The starting design was a 121-residue nanobody that sat against a largely helical face of the molybdenum-pterin-binding protein MopA from Thermodesulfobacteriota. All structures and binding effects described here were computed, and none was tested by experiment.

Target sequence: MSNKKFDMSGKLFIHMEDGKPLDFESIDLLEQVGIHGSIARTAREIGISYPKVWHTIDYLNRLSEKPLVVKSAGGRGGGGGTTLTEEGRKFLKRYRSIQRTHMRFIRQMEDRFFMK

Starting nanobody, numbered sequentially rather than by an antibody scheme: QVQLVESGGGLVQAGDSLRLSCAASGLTFDTVNLGWFRQAPGREREFVASIVWISGSTYGTDSVKGRFAISRDNAKNTMYLQMNSLKPEDTAVYYCAAIVDSDDVVYEHYWGQGTQVTVSS

The two are predicted to dock like this:
Amino acid sequence: MSNKKFDMSGKLFIHMEDGKPLDFESIDLLEQVGIHGSIARTAREIGISYPKVWHTIDYLNRLSEKPLVVKSAGGRGGGGGTTLTEEGRKFLKRYRSIQRTHMRFIRQMEDRFFMK
Amino acid sequence: QVQLVESGGGLVQAGDSLRLSCAASGLTFDTVNLGWFRQAPGREREFVASIVWISGSTYGTDSVKGRFAISRDNAKNTMYLQMNSLKPEDTAVYYCAAIVDSDDVVYEHYWGQGTQVTVSS
């Protein structure tokens, strides 16, 4: 076990033509919508404003050629809901793969920085 | 098999602090969300807080913001809920939950057995 006094961390951002950054936290929010079954329920349950959740999802949909979420009838809690499409699930799996690779890179850089 | 083992509940006074633990096993941790839910007598189970395991992103319901903090220990596959400034309204059975992606479009929830938290005035 190493005696570590420091941790290294990093973030990746996706920048669209308009310069607005999209980070991994925004992609995590897509997963929360899938878990809670609607944008409105997600906003209420996790304490993030409805416009922020909606805009994040809309922005992610524009990154994909196919919708990442769709409206569904009879979603969790009755009435209509929001579910991840097959493309939405594939998008999250790709993001998780990239995230794992990024975490390995950070661990390698931490090792180089603290073990020189 | 998914196993979730809660600990740390008890009887405390209003204003006290308490820390809950949830040890998790049998999960694919790079795709799981772990979370805390609570259920007071005669009420429905409600979301308290969660963590996206791989990224460390945390979420919490408005009623506990600033008082409760969720955290993780990746080495022990354990999540924690630090509960500060406890109020009688926080009295409930607290459940650890694992939320996993399934092959269909519905996330599945796995539940621990719960730990009682009682806050007296």

The binder's Asn33, Ile99 and Tyr107 gathered around target Ile35, while its Phe47 and Tyr59 lay against target Ile46. In CDR2, Ser55 and Ser57 hydrogen-bonded to target Asp28, and Ile54 rested on target Arg96, Gln99 and Arg100. Asp30 in CDR1 formed a salt bridge with that same Arg100.

The first variant carried Asp101Tyr in CDR3, and its predicted binding was diminished. The aspartate had only grazed target Arg89 and Lys93, and with tyrosine the binder could not be placed reliably. A negative charge may have suited this basic patch better than a bulky neutral ring, even without close contact.

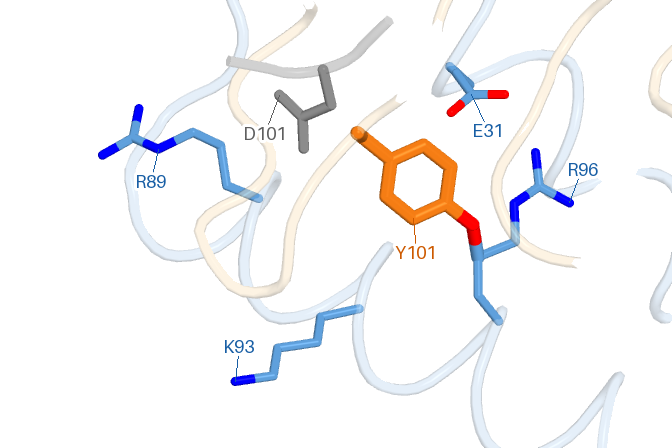
Asp101Tyr, with the old side chain in gray, the new one in orange, and target Glu31, Arg89, Lys93 and Arg96 in blue. Here and below, any dashes link polar atoms that lie close in one sampled model; the discussion ignores those that don't recur across predictions.

The combination of Val52His, Ile54Ser and Tyr107Gly was predicted to bind more loosely than the starting design. Val52 had leaned on target Asp28, Ile54 on the helix bearing Arg96 and Arg100, and Tyr107 on target Glu31, Gly34, Ile35 and Leu84. No dependable binding position emerged. Serine and glycine removed much of the packing surface, a plausible cause, though no single replacement could be blamed.

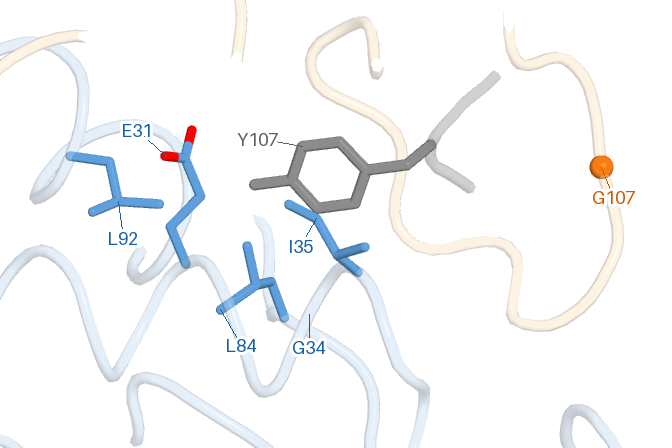
Tyr107Gly, overlaid on the earlier pose, with target Glu31, Gly34, Ile35 and Leu84.

The computed affinity of the Ser55Lys variant came out behind that of the starting design. The small CDR2 serine had hydrogen-bonded to target Asp28. Lysine could in principle pair with that acid, but the variant's placement was too uncertain to show it. Its length, or its charge near target Arg96, may have counted against it.

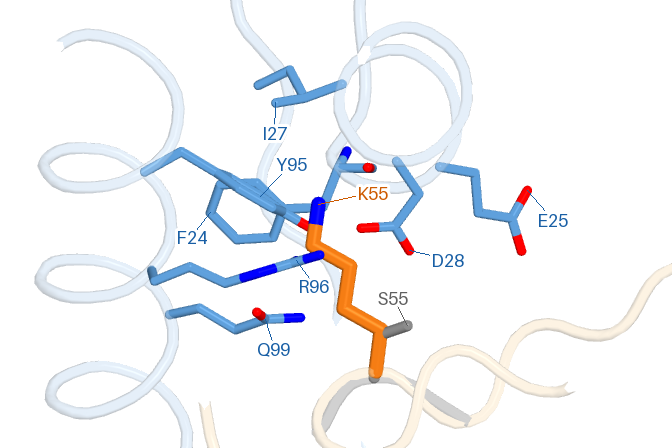
Ser55Lys, overlaid on the earlier pose, with target Glu25, Asp28, Tyr95 and Arg96.

Given Tyr59Val, Asp103Asn and Tyr107Phe, binding was expected to be weaker than at the start. Tyr59 in CDR2 had covered target Gln32, Ile46 and Ile48, the backbone of Asp103 had bonded to target Arg89, and Tyr107 had lain against the Ile35 patch. The new contacts could not be established, leaving the lost ring, the lost charge and the lost hydroxyl all as possible causes.

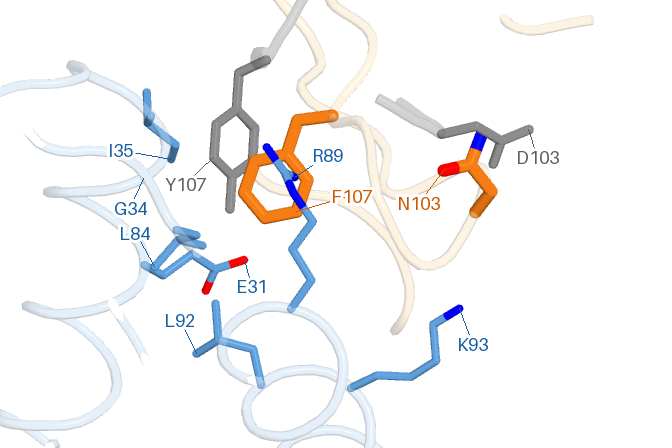
Tyr107Phe and Asp103Asn, with target Glu31, Ile35, Leu84 and Arg89.

The single replacement Ile54Gln underperformed the starting design in predicted binding. Isoleucine had nestled against target Arg96, Gln99 and Arg100, whereas the glutamine variant found no convincing position. Those target side chains have hydrocarbon stems beneath their polar tips, which probably favored a nonpolar partner.

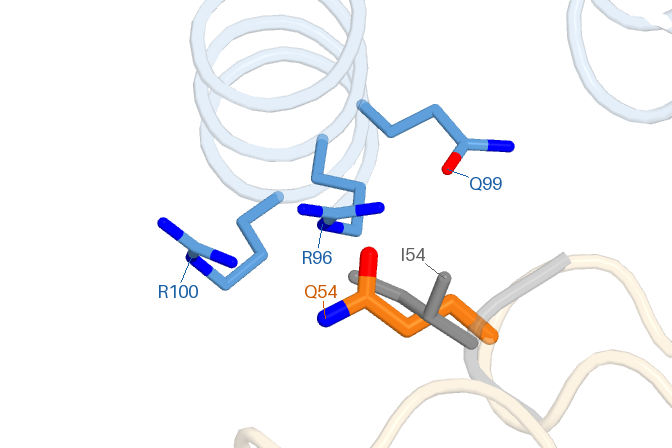
Ile54Gln, with target Arg96, Gln99 and Arg100.

With Asp103Gly, Asp104Thr and His109Phe, all in CDR3, the modeled grip on the target tightened. Position 103 gave up its backbone hydrogen bond to target Arg89 and now only brushed it, as position 104 did both before and after. Phe109 just reached target Ile35, where histidine had made no lasting contact. These faint contacts did not explain the gain. All three replacements were carried forward in the best design so far.

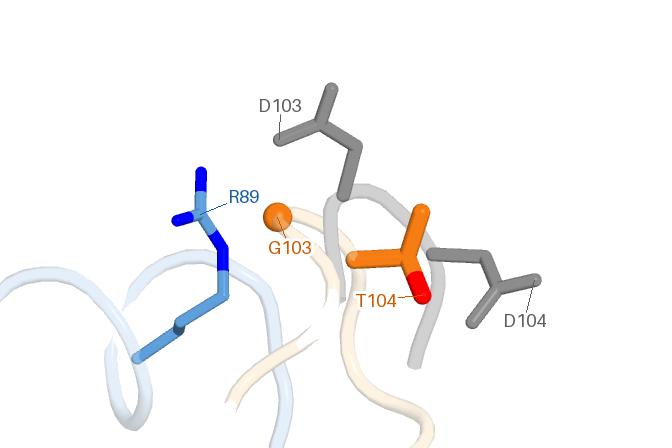
Asp103Gly and Asp104Thr, with target Arg89.

Ile99Leu was made on this new background, and predicted binding fell sharply. Ile99 in CDR3 had pressed against target Ile35, and the leucine variant had no well-defined placement. Because the two side chains share their size and hydrophobic character, the result suggested that the position of the branch mattered, either for the fit or for the shape of the loop.

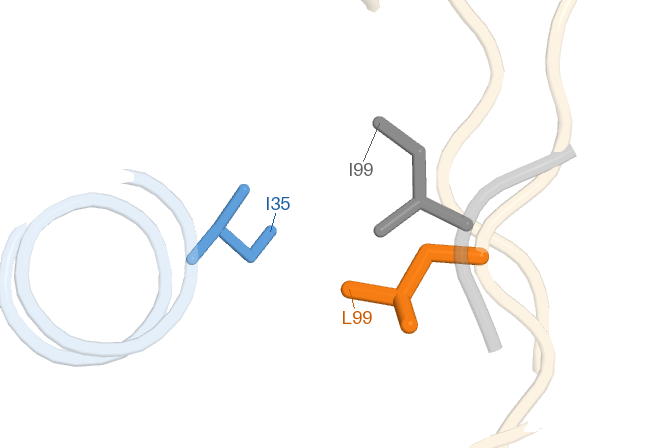
Ile99Leu, overlaid on the earlier pose, with target Ile35.

Asp30Ile was flagged by the prediction as far looser than the best design so far. The CDR1 aspartate had lain against target Arg100 and formed a salt bridge with it. The variant's orientation was unresolved, but isoleucine cannot pair with a charge, so the missing acid was a likely cause.

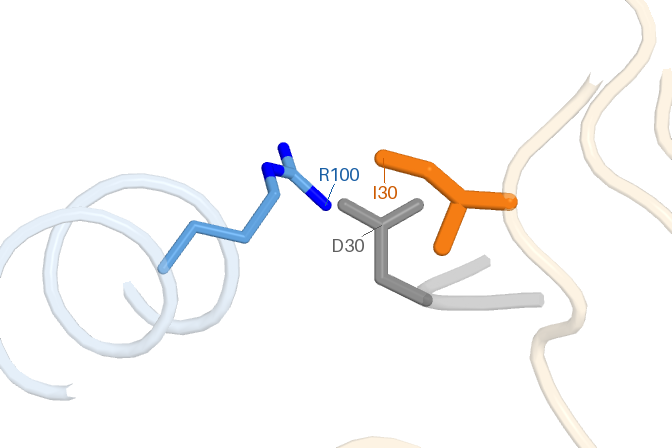
Asp30Ile, overlaid on the earlier pose, with target Arg100.

For the variant with Val52His, Ile54Lys and Ser57Lys, computed affinity came out far behind the best design so far. Val52 and Ser57 had both contacted target Asp28, the serine with a hydrogen bond, and Ile54 had sat against target Arg96 and Arg100. No trustworthy complex was obtained. Repulsion between Lys54 and the arginines was one possibility, and crowding of CDR2 by larger side chains was another.

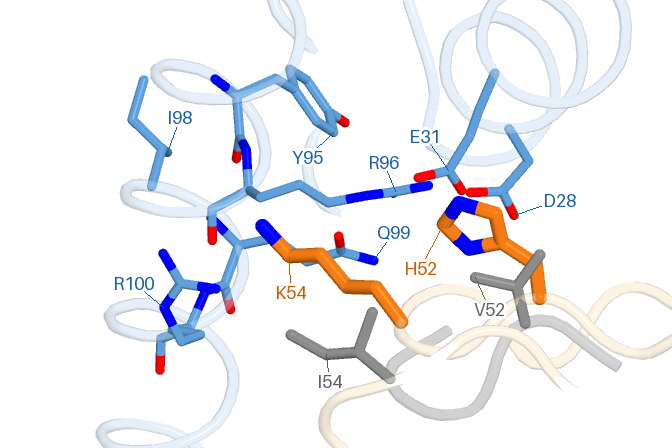
Val52His and Ile54Lys, overlaid on the earlier pose, with target Asp28, Arg96, Gln99 and Arg100.

Given Tyr107Asp, binding was expected to be greatly diminished. The tyrosine had spread across target Glu31, Gly34, Ile35 and Leu84, and without it the binder had no clear seat. Aspartate was probably too small to cover this patch, and it would also have brought a negative charge close to Glu31.

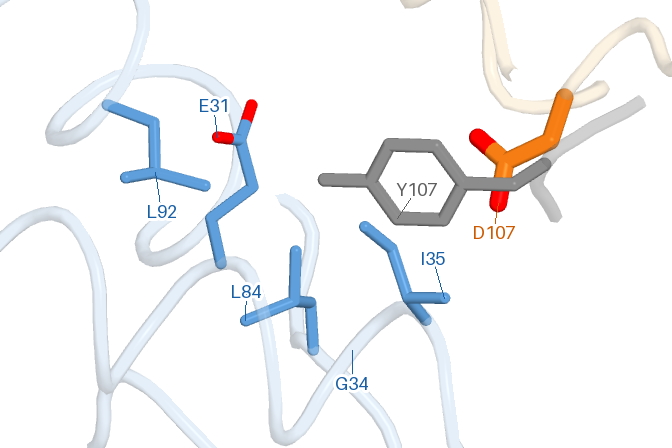
Tyr107Asp, overlaid on the earlier pose, with target Glu31, Gly34, Ile35 and Leu84.

The set Asp30Asn, Ile99Leu and Tyr107Gly was predicted to underperform the best design so far by a wide margin. It removed the charge that had paired with target Arg100 and altered the CDR3 side chains resting on target Ile35, leaving the binding position uncertain. Ile99Leu had been very costly alone, so this result said little about the other two replacements.

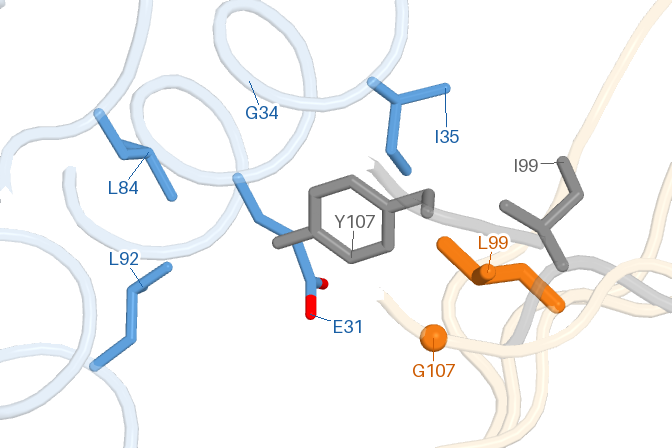
Tyr107Gly and Ile99Leu, overlaid on the earlier pose, with target Glu31, Gly34, Ile35 and Leu84.

The modeled grip of the Val105Tyr variant tightened relative to the best design so far. Valine at this CDR3 position had rested on target Leu84, whereas tyrosine only skimmed target Arg89. The contacts offered no clear reason for the improvement. Tyr105 was carried forward.

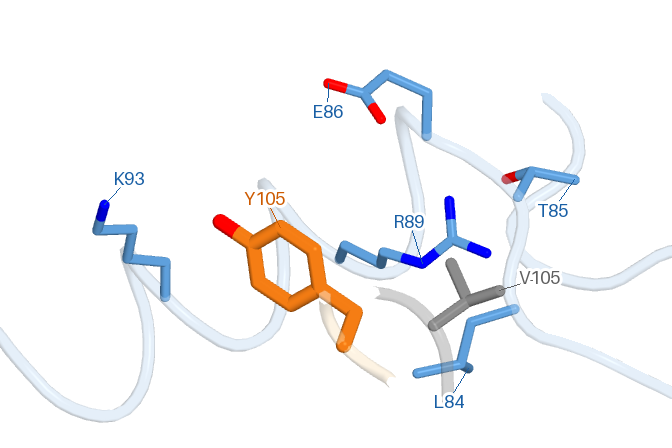
Val105Tyr, with target Leu84, Thr85, Glu86 and Arg89.

The next variant combined Phe29Glu, Ser57Ala and Tyr105Thr, and its predicted binding was enhanced. Phe29 in CDR1 had made no steady contact, but Glu29 engaged target Arg100 through a salt bridge and a backbone hydrogen bond. Thr105 settled against target Leu84 and Thr85, while Ala57 gave up the serine's hydrogen bond to target Asp28.

Neighboring contacts shifted too. The binder's Asp30 stopped lying against Arg100 and gained a salt bridge with target Lys93, and its Val32 came to rest on target Glu31 and Arg96. Binder Asn33 lost its hydrogen bond to Glu31, and binder Val52 eased away from Asp28. Broader charge pairing along the target's basic helix may have outweighed the losses, although no replacement was tested alone. This variant became the best design so far.

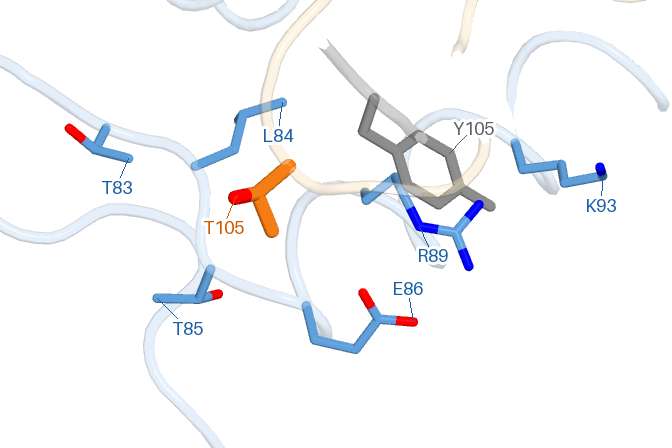
Tyr105Thr, with target Leu84, Thr85, Glu86 and Arg89.

Glu29Asp, Thr105Tyr and Glu108Gln together were predicted to bind more loosely than that design. Asp29 kept the backbone hydrogen bond to target Arg100 but not the salt bridge, and binder Asp30 lost its bridge to target Lys93. Tyr105 exchanged target Leu84 and Thr85 for contact with Glu86 and a backbone hydrogen bond to Arg89, while position 108 stayed out of the interface. The shorter reach of aspartate was a plausible cause. Tyrosine at 105 had earlier improved on valine, so it could not be called unsuitable in general.

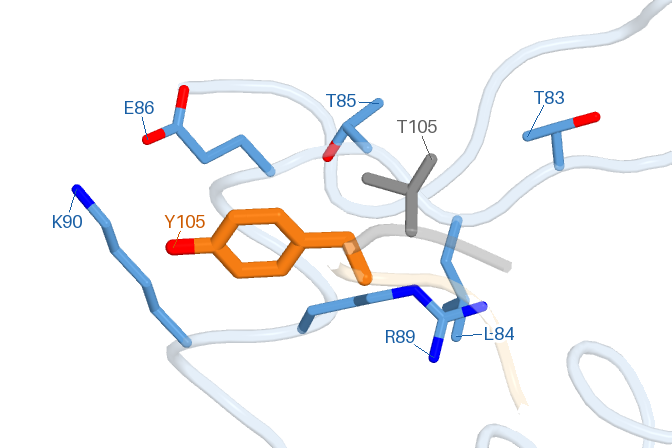
Thr105Tyr, with target Leu84, Thr85, Glu86 and Arg89.

The computed affinity of the variant with Tyr59Phe, Asp101Trp and Tyr107Arg came out far behind the best design so far. In that design, Tyr59 and Tyr107 supplemented their packing with hydrogen bonds to target Asp28 and Glu31, respectively, and Asp101 formed salt bridges with target Arg89 and Arg96. The variant could not be positioned with confidence. It had lost a hydroxyl at 59, an acid at 101 and a ring at 107, any of which could have mattered.

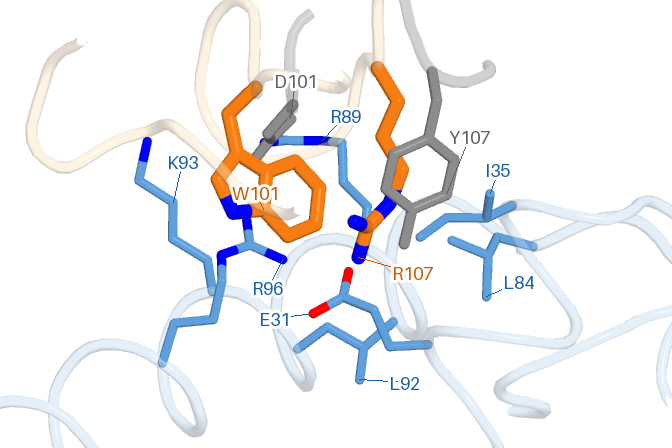
Tyr107Arg and Asp101Trp, overlaid on the earlier pose, with target Glu31, Ile35, Arg89 and Arg96.

Given Val52Pro, much weaker binding was expected. Valine had only lightly touched target Asp28 and Gln32, and proline made fuller contact with Asp28. However, binder Glu29 lost its salt bridge to target Arg100, and binder Asn33 lost both its hydrogen bond to target Gln32 and its contact with Ile35. Proline restricts the backbone and lacks an amide hydrogen, so it may have reshaped CDR2 enough to unseat CDR1.

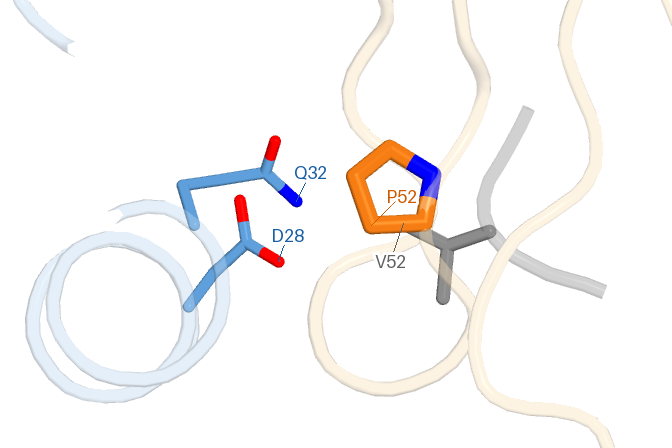
Val52Pro, with target Asp28 and Gln32.

The replacement Tyr107Asn fell far short of the best design so far in predicted binding. Asparagine barely reached target Gly34 and Ile35, and it kept neither the tyrosine's hydrogen bond to Glu31 nor its packing against Glu31 and Leu84. Added contact between binder Asp101 and target Arg89 did not compensate. As with aspartate, a small polar side chain seemed unable to stand in for the ring.

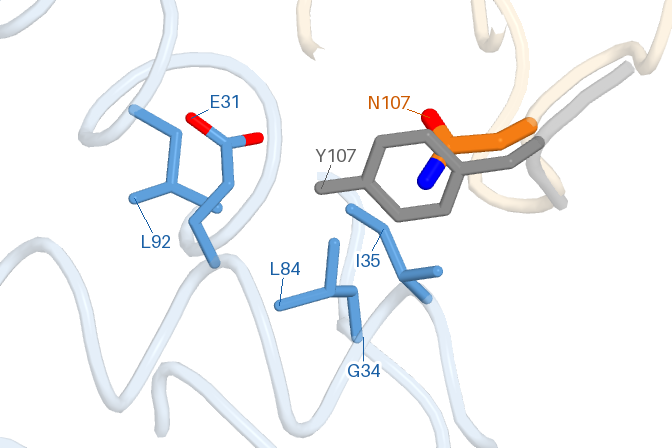
Tyr107Asn, with target Glu31, Gly34, Ile35 and Leu84.

The modeled grip of the Glu108Gln variant neither tightened nor loosened appreciably. Neither side chain at this CDR3 position made steady contact with the target, and the replacement was not kept. Its neutrality suggested that the earlier loss with Glu29Asp, Thr105Tyr and Glu108Gln arose at position 29, position 105 or both.

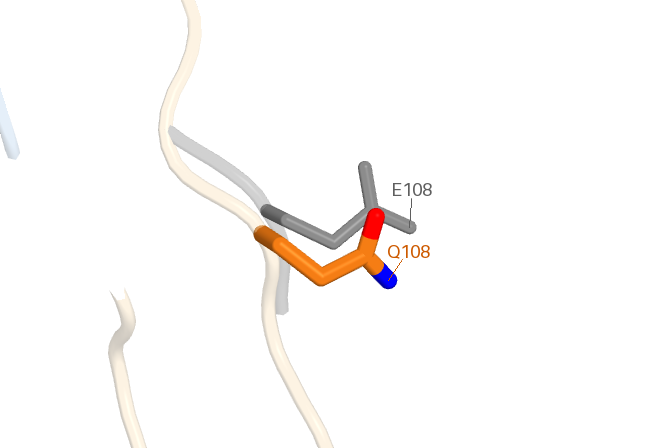
Glu108Gln, with no target residue near enough to be drawn.

The best design overall carried Phe29Glu, Ser57Ala, Asp103Gly, Asp104Thr, Val105Thr and His109Phe. It was predicted to bind far better than the starting design, with moderate confidence in the modeled interface.

Final sequence: QVQLVESGGGLVQAGDSLRLSCAASGLTEDTVNLGWFRQAPGREREFVASIVWISGATYGTDSVKGRFAISRDNAKNTMYLQMNSLKPEDTAVYYCAAIVDSGTTVYEFYWGQGTQVTVSS

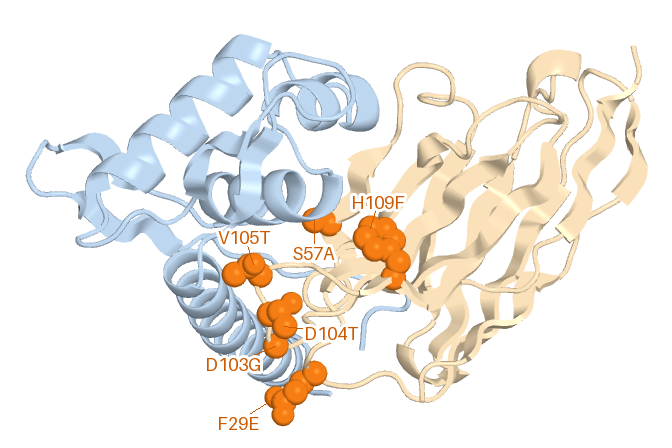
The whole final complex, with the target in pale blue, the binder in pale orange, and side chains that differ from the start as orange spheres.

Taken together, the predictions favored a binder that covered the patch around target Ile35 and Leu84 with closely fitting side chains. Tyrosine at binder position 107 and isoleucine at 99 had the clearest support from single replacements, along with a nonpolar isoleucine at 54 against target Arg96, Gln99 and Arg100. The binder's Val32, Asn33, Phe47, Tyr59 and Thr61 extended the interface, though none was varied alone. Position 105 was more accommodating, with threonine in the final design, and position 108 accepted glutamine.

The predictions also favored acids facing the target's Arg89, Lys93, Arg96 and Arg100, supplied by binder Glu29, Asp30 and Asp101, with the longer glutamate apparently preferable at 29. They disfavored hydrophobic or aromatic replacements for the acids at 30 and 101, small side chains at 107, polar ones at 54, lysine at 55, proline at 52, and even the conservative change to leucine at 99.